# Nanobody variants against the chaperone SpaK

The surface of SpaK covered by this nanobody was mostly helical: a hydrophobic patch bordered by a short loop and several acidic side chains. SpaK is a chaperone of the SPI-1 type III secretion system in Enterobacterales. Every complex described here was modelled, and every binding outcome was predicted from those models rather than measured.

Target sequence: MNIDIVSLVRLALVESGCDESLLGDFDAHSTISLDFENSPSLLISMVDDNVWIWSKICEAHETILRNNASAILEKIMGGCQFSITEQLQLTENEGYLELRGMVHPGYLESSQRFADALDEFFSHQEDFLRLIR

Starting nanobody: EVQLVESGGGLVQPGGSLTLSCAASGSTSSIKKTAWYRQAPGKKRELVAGINIFGDTNYMDSVKGRFTISRDNAKNSVYLQMNSLRAEDTAVYYCAASDRVFGPGYDYWGQGTLVTVSS

Backbone model:
């Protein structure tokens, strides 16, 4: 199914009172970025008709993982409702730790449902940043 | 649990100014956005102004340029500066807060403070 993800994002922002300037520059064929002054950007990508919400949360230093492994594992095991796998994935890519989740189709049915997914992801991002400090 | 207490309402002449305050207590670190709503007699409650944790603000059209919303994180307080007041601004003003940034609506509400604009 083809989803107009740009429209979903714009509607979610408008309905929540967020400034459209949070939307960074984007190509219609690439990742949509929600850019914040003091937080990692929220990224939204289409891959093979699936929608992903993801973020580069920090540089992947070995000491971050070593010092926080137990807490990170507990956080991941706590789950994520909007994700089709019921968990977020934490992975290392190009020197960064990336947090990502594939959005369950039920969260794509309306701007309000998609906003719920964005809020849940943002909360997880805040938790991870607080955890590794 | 978040508790909100409004203050600063009162009687003012047209063209005058008032500052409303909304003090938050309880689990205030969870608040992601705060807004002022108002309700005039016989009217539906309407959003006046909002502010989120990113500093984004929004205003209803009739108050743009006259009202300013601001936040003081150290005092866990949000303010509404109302200038050039008009009779149509007469209403009970409510502070509202939510722990969601992107979802619509507000979960916590104050009891309201009355603003009367009358000559």
């Amino acid at each position: 199914m083809n989803i107009d993800i740009v429209s979903l994002v714009r509607l979610a922002l408008v309905e929540s009172g967020c400034d459209e300037s949070l939307l960074g520059d984007f190509d219609a064929h690439s990742t949509i970025s929600l850019d914040f002054e003091n937080s990692p950007s929220l990224l939204i990508s289409m891959v093979d008709d699936n929608v992903w919400i993801w973020s580069k949360i920090c540089e992947a230093h070995e000491t971050i993982l070593r010092n926080n492994a137990s807490a990170i594992l507990e956080k991941i095991m706590g789950g994520c409702q909007f994700s089709i796998t019921e968990q977020l994935q934490l992975t290392e890519n190009e020197g960064y730790l990336e947090l990502r989740g594939m959005v369950h189709p039920g969260y794509l049915e309306s701007s309000q449902r998609f906003a719920d997914a964005l809020d849940e992801f943002f909360s997880h991002q805040e938790d991870f940043l607080r955890l590794i400090r | 649990e978040v508790q909100l207490v409004e203050s600063g309402g009162g009687l003012v002449q047209p063209g005058g100014s008032l500052t409303l305050s909304c003090a938050a207590s309880g689990s205030t670190s969870s608040i992601k956005k705060t807004a002022w709503y108002r309700q005039a007699p016989g009217k539906k409650r309407e959003l006046v102004a909002g502010i989120n944790i990113f500093g984004d603000t929004n205003y209803m059209d009739s108050v743009k340029g006259r009202f300013t919303i601001s936040r003081d994180n150290a005092k866990n307080s949000v303010y509404l500066q109302m200038n050039s007041l008009r009779a149509e601004d007469t209403a009970v003003y409510y502070c509202a807060a939510s722990d969601r940034v992107f979802g619509p609506g507000y979960d916590y509400w104050g009891q309201g403070t009355l603003v009367t604009v009358s000559s």

Numbering runs sequentially along each chain, not by an antibody scheme. The nanobody met SpaK with Lys32 from CDR1, with Ile53, Phe54, Asp56 and Asn58 from CDR2, and with Arg100 to Pro104 from CDR3. The starting design served as the first lead.

## Trial 1: Asp56Leu and Phe102Val

Binder Asp56 lay against the like-charged target Asp119's counterpart across the patch, Asp19. Binder Phe102 sat among target Leu13, Cys18, Leu42, Ala115, Leu118, Asp119 and Phe122, its backbone hydrogen-bonded to Asp119. With leucine at 56 and valine at 102, the modelled interface deteriorated. No reliable pose emerged; valine may have been too short for the patch, but neither change was isolated.

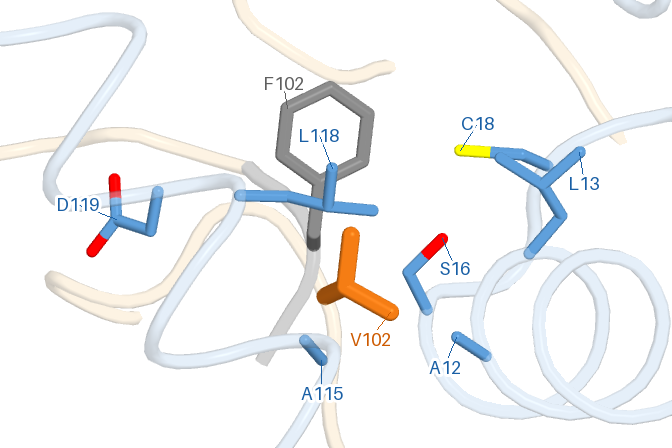
Phe102Val, with the old side chain in gray, the new one in orange, and target residues including Leu13, Ala115 and Leu118 in blue. These views use one predicted model apiece and draw its polar contacts as dashes; the discussion ignores those that don't recur across predictions.

## Trial 2: Phe102Tyr and Gly103Ala

This pair added a hydroxyl to the ring in the hydrophobic patch and a methyl to binder Gly103, whose backbone bonded to target Asp119. The predicted effect was negative, and the nanobody's placement was uncertain. Burying a hydroxyl without a partner could have contributed.

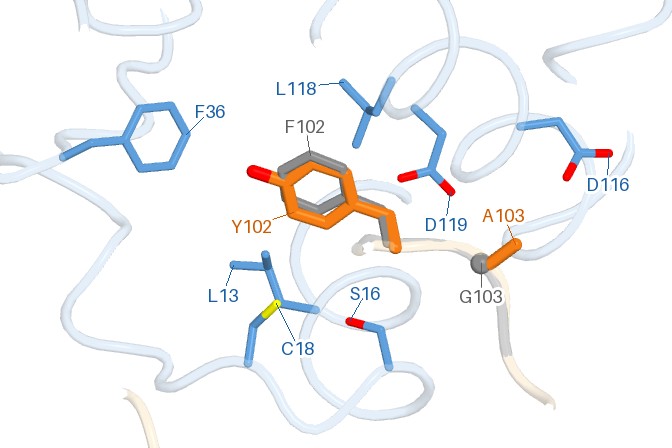
Phe102Tyr and Gly103Ala, overlaid on the earlier pose near target Leu13, Phe36, Asp116 and Asp119.

## Trial 3: Asn58Gly and Phe102Arg

Binder Asn58, hydrogen-bonded to the backbone of target Gly17, became glycine, while arginine replaced the ring beside target Leu13 and Leu118. The combination was computed to be unfavorable. There were no trustworthy contacts to inspect, although a charge among leucines would probably be costly.

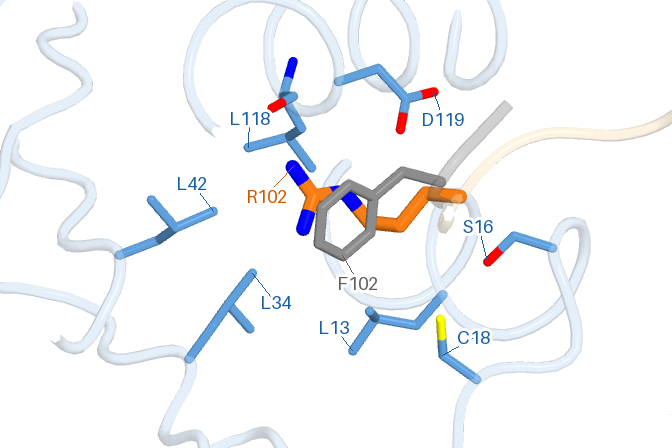
Phe102Arg, overlaid on the earlier pose among target Leu13, Leu34, Leu42 and Leu118.

## Trial 4: Lys32Ser and Asp56Leu

Binder Lys32 rested on target Phe122 and formed a salt bridge with Glu126. It became serine, and leucine replaced the aspartate facing target Asp19. The modelled interface deteriorated, leaving no dependable pose. Losing the lysine's contacts may have outweighed any relief of charge repulsion, or leucine may have suited position 56 poorly.

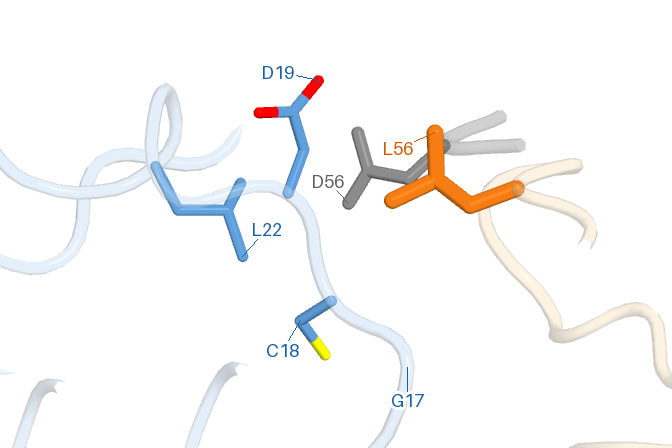
Asp56Leu beside target Cys18, Asp19 and Leu22.

## Trial 5: Phe54Trp and Phe102Tyr

Both binder rings were enlarged: Phe54, which touched target Leu22, Phe36 and Phe122, and Phe102 in the adjoining patch. Together the changes had a negative predicted effect. The complex was poorly defined, and this trial alone could not apportion the loss.

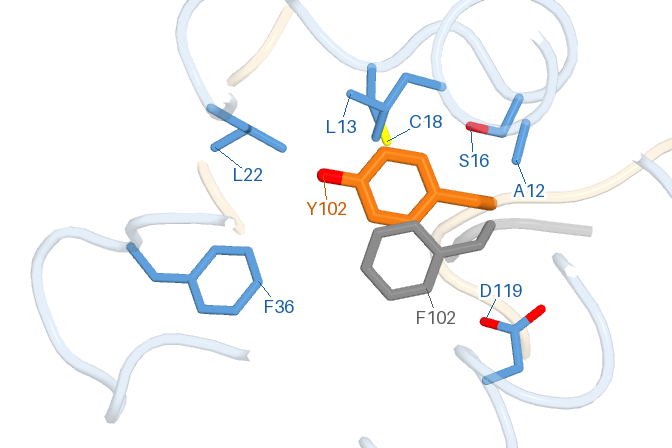
Phe102Tyr, superimposed on the earlier pose near target Leu13, Leu22 and Phe36.

## Trial 6: Phe54Pro and Phe102Val

The same binder rings, both in contact with target Phe122, gave way to smaller residues. This was computed to be unfavorable, so the starting design remained the current lead. No convincing pose was found, plausibly because so much hydrophobic surface had gone.

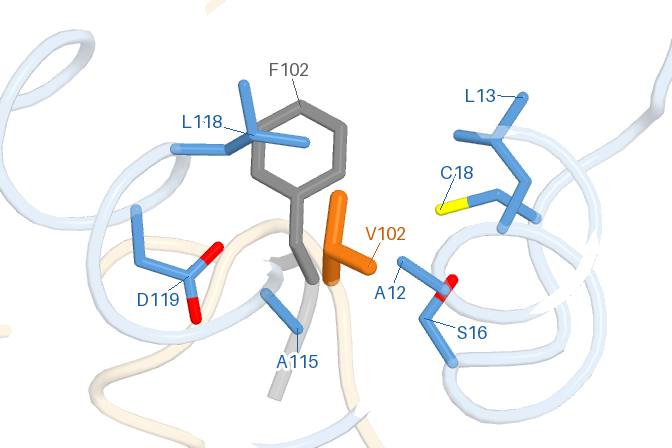
Phe102Val with target Leu13, Ala115, Leu118 and Asp119.

## Trial 7: Asn58Gln and Pro104Lys

Glutamine replaced binder Asn58, which bonded to target Gly17, and lysine replaced binder Pro104, which leaned on target Gln112. The modelled interface improved, and both changes entered the current lead. Gln58 only grazed target Ser16 and Gly17, whereas Lys104 lay against target Glu15. A positive charge probably suited that acidic edge, though neither change was tested alone.

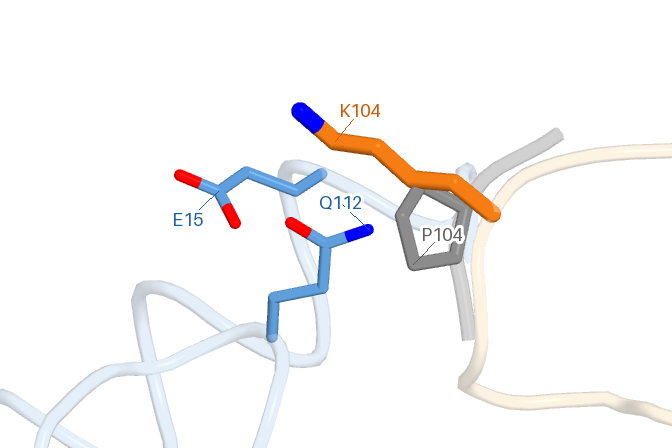
Pro104Lys with target Glu15 and Gln112.

## Trial 8: Phe102Tyr

The only change was a hydroxyl on binder Phe102, which in the current lead touched target Phe36 as well as its earlier neighbours. The predicted effect was strongly negative, and the nanobody could not be placed reliably. The patch apparently had little tolerance for a longer, polar ring tip, which could also account for trials 2 and 5.

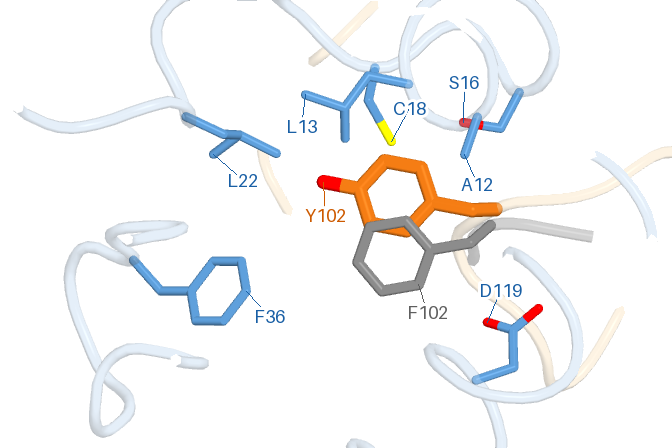
Phe102Tyr, overlaid on the earlier pose beside target Leu13, Cys18, Leu22 and Phe36.

## Trial 9: Phe54Trp and Asp56His

Binder Phe54 lay on target Leu22, Phe36 and Phe122. Binder Asp56 touched target Cys18 and Asp19, bonding to the latter's backbone despite their like charges. Exchanging them for tryptophan and histidine was computed to be favorable, and both were carried forward. Trp54 kept the same partners, while His56 preserved the aspartate's contacts and also reached target Leu22. A broader ring, relief of repulsion, or both may have helped.

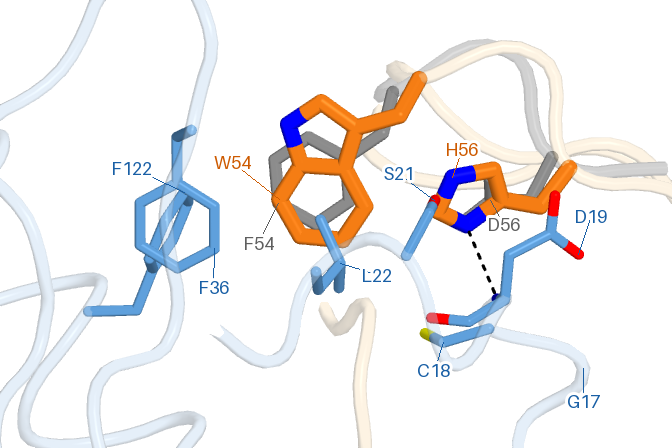
Phe54Trp and Asp56His against target Cys18, Asp19, Leu22, Phe36 and Phe122.

## Trial 10: Trp54Leu and His56Ser

Smaller side chains replaced binder Trp54 and His56, both of which touched target Leu22. The modelled interface deteriorated. Leu54 retained only target Phe36, and Ser56 kept target Cys18 and the bond to the Asp19 backbone. Elsewhere, binder Val101 and Phe102 gained contacts with target Phe122 and Leu42, respectively. Since serine also avoided a negative charge, the loss suggested that bulk mattered in this pair.

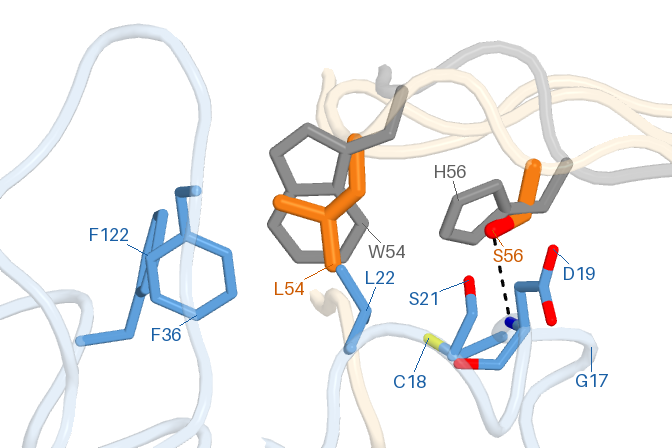
Trp54Leu and His56Ser with target Cys18, Asp19, Leu22 and Phe36.

## Trial 11: Gly103Arg

Binder Gly103, which offered only a backbone hydrogen bond to target Asp119, became arginine. The predicted effect was strongly positive, making this variant the current lead. Arg103 kept that bond and added a salt bridge to target Asp116, the likeliest source of the gain. The backbones of binder Val101 and Lys104 also picked up bonds to target Ser16 and Gln112, respectively, while binder Phe102 lost contact with target Cys18.

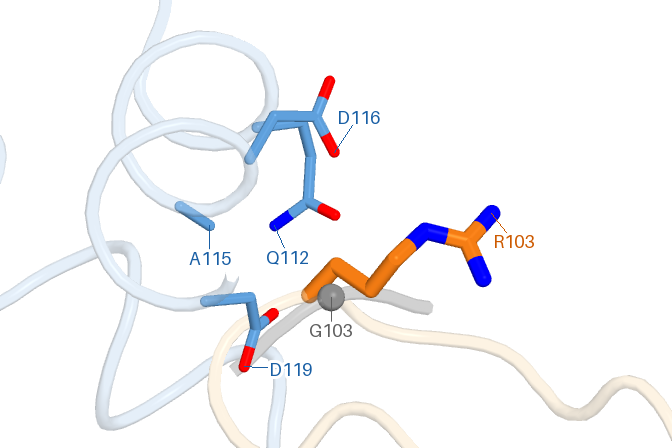
Gly103Arg near target Gln112, Ala115, Asp116 and Asp119.

## Trial 12: Phe102Ile

Binder Phe102 now touched target Leu13, Leu34, Phe36, Ala115, Leu118, Asp119 and Phe122, with its backbone bonded to Ser16 and Asp119. With isoleucine there, the modelled interface deteriorated sharply. Ile102 kept the backbone bonds and met target Ala12, but no longer reached Leu13, Leu34, Phe36 or Phe122. Binder Val101 lost its bond to target Ser16, while binder Trp54 gained target Cys18. Hydrophobicity seemed insufficient without the ring's reach and shape.

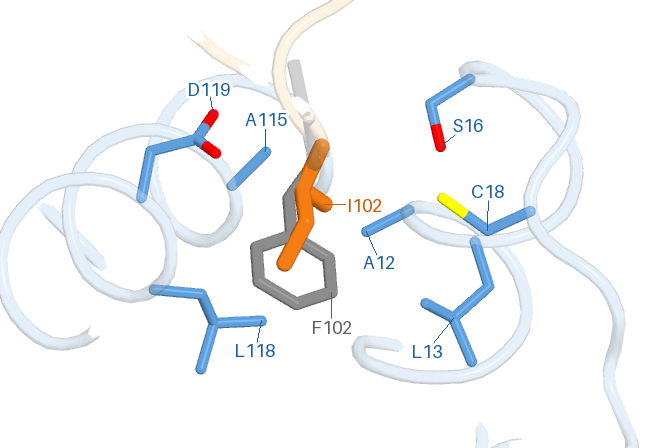
Phe102Ile among target Ala12, Leu13, Ala115 and Leu118.

## Trial 13: Arg100Lys and Phe102Lys

Lysine replaced both binder Arg100, which rested against target Asp119, and binder Phe102 in the hydrophobic patch. The pair was computed to be highly unfavorable and gave no credible pose. Charge at 102 was the likelier cause, although the conservative change at 100 could not be judged separately.

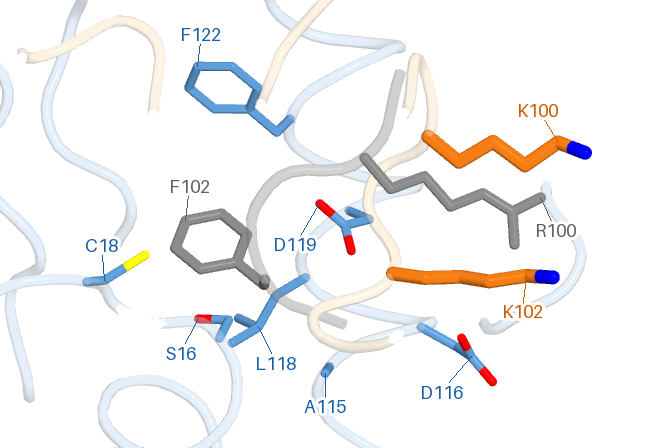
Arg100Lys and Phe102Lys, superimposed on the earlier pose near target Leu118, Asp119 and Phe122.

## Trial 14: Lys33Ser and Phe102Leu

Binder Lys33, which only brushed target Ser16, became serine, and leucine replaced the ring beside target Leu13 and Leu34. The predicted effect was strongly negative, with the binding geometry unresolved. Leucine may have filled the patch as incompletely as isoleucine, though a role for Lys33 was not excluded.

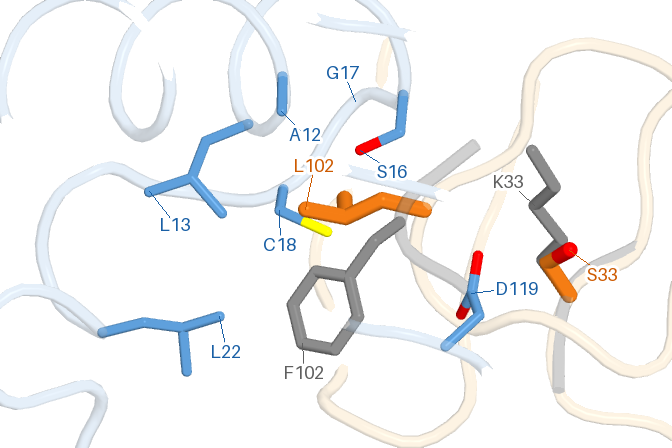
Lys33Ser and Phe102Leu, overlaid on the earlier pose by target Leu13, Ser16 and Cys18.

## Trial 15: Lys32Ile and Lys104Asn

Two binder charges were removed: Lys32, which met target Phe122 and Glu126, and Lys104, which met target Glu15 and Gln112. The modelled interface deteriorated greatly, and no pose could be trusted. Phe102 was still present, so the ring apparently needed support, perhaps from positive charges facing the acidic border.

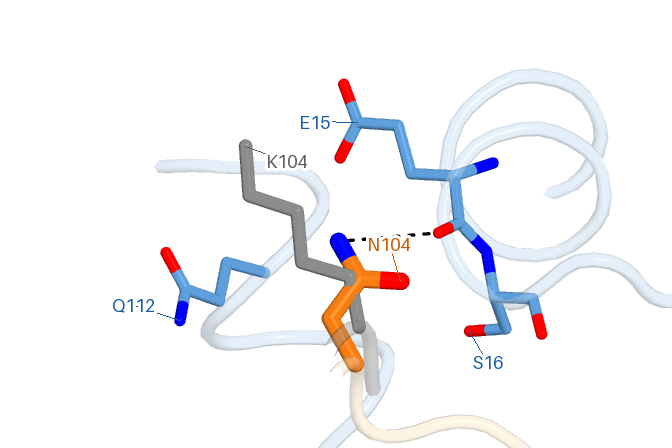
Lys104Asn beside target Glu15, Ser16 and Gln112.

## Trial 16: Arg100Asn and Phe102Val

Binder Arg100 and Phe102, both touching target Asp119, were shortened to asparagine and valine. This was computed to be very unfavorable, and the current lead stood. The pose was too uncertain to interpret, but an underfilled patch and a lost charge near the aspartate were both plausible causes.

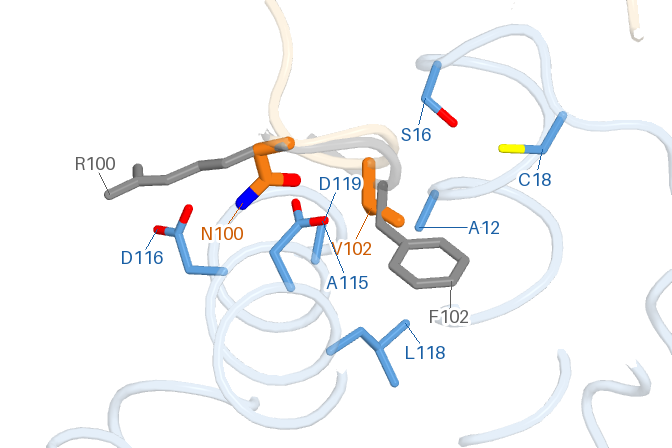
Arg100Asn and Phe102Val, superimposed on the earlier pose near target Ala115, Asp116, Leu118 and Asp119.

## The best design and what SpaK wants

The best design came from trial 11 and carried Phe54Trp, Asp56His, Asn58Gln, Gly103Arg and Pro104Lys. Its interface was modelled with confidence, and its predicted binding ranked far above that of the start.

Final nanobody: EVQLVESGGGLVQPGGSLTLSCAASGSTSSIKKTAWYRQAPGKKRELVAGINIWGHTQYMDSVKGRFTISRDNAKNSVYLQMNSLRAEDTAVYYCAASDRVFRKGYDYWGQGTLVTVSS

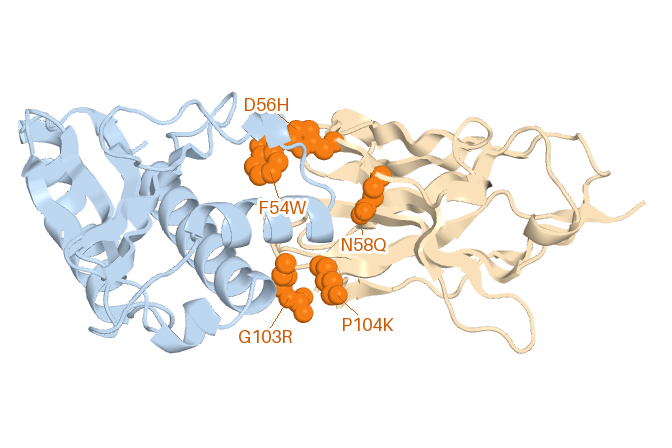
The whole final complex, with SpaK in pale blue, the nanobody in pale orange, and side chains that differ from the start as orange spheres.

The predictions favored a hydrophobic centre built on phenylalanine at binder position 102; every variant with a smaller, hydroxylated or charged side chain there fared worse. Beside it, they favored a large aromatic at 54 over target Leu22, Phe36 and Phe122, paired with histidine at 56 against target Cys18 and Asp19.

Around that centre, the preferred design set basic side chains against acidic ones: binder Arg103 with target Asp116, and likewise Lys32 with Glu126, Lys104 with Glu15, and Arg100 with Asp119. Of these, only Arg103 was tested alone. The binder backbone from 101 to 103 also bonded to target Asp119. The models argued for keeping this arrangement, and against replacing the central ring, shrinking the CDR2 pair or stripping away the flanking lysines.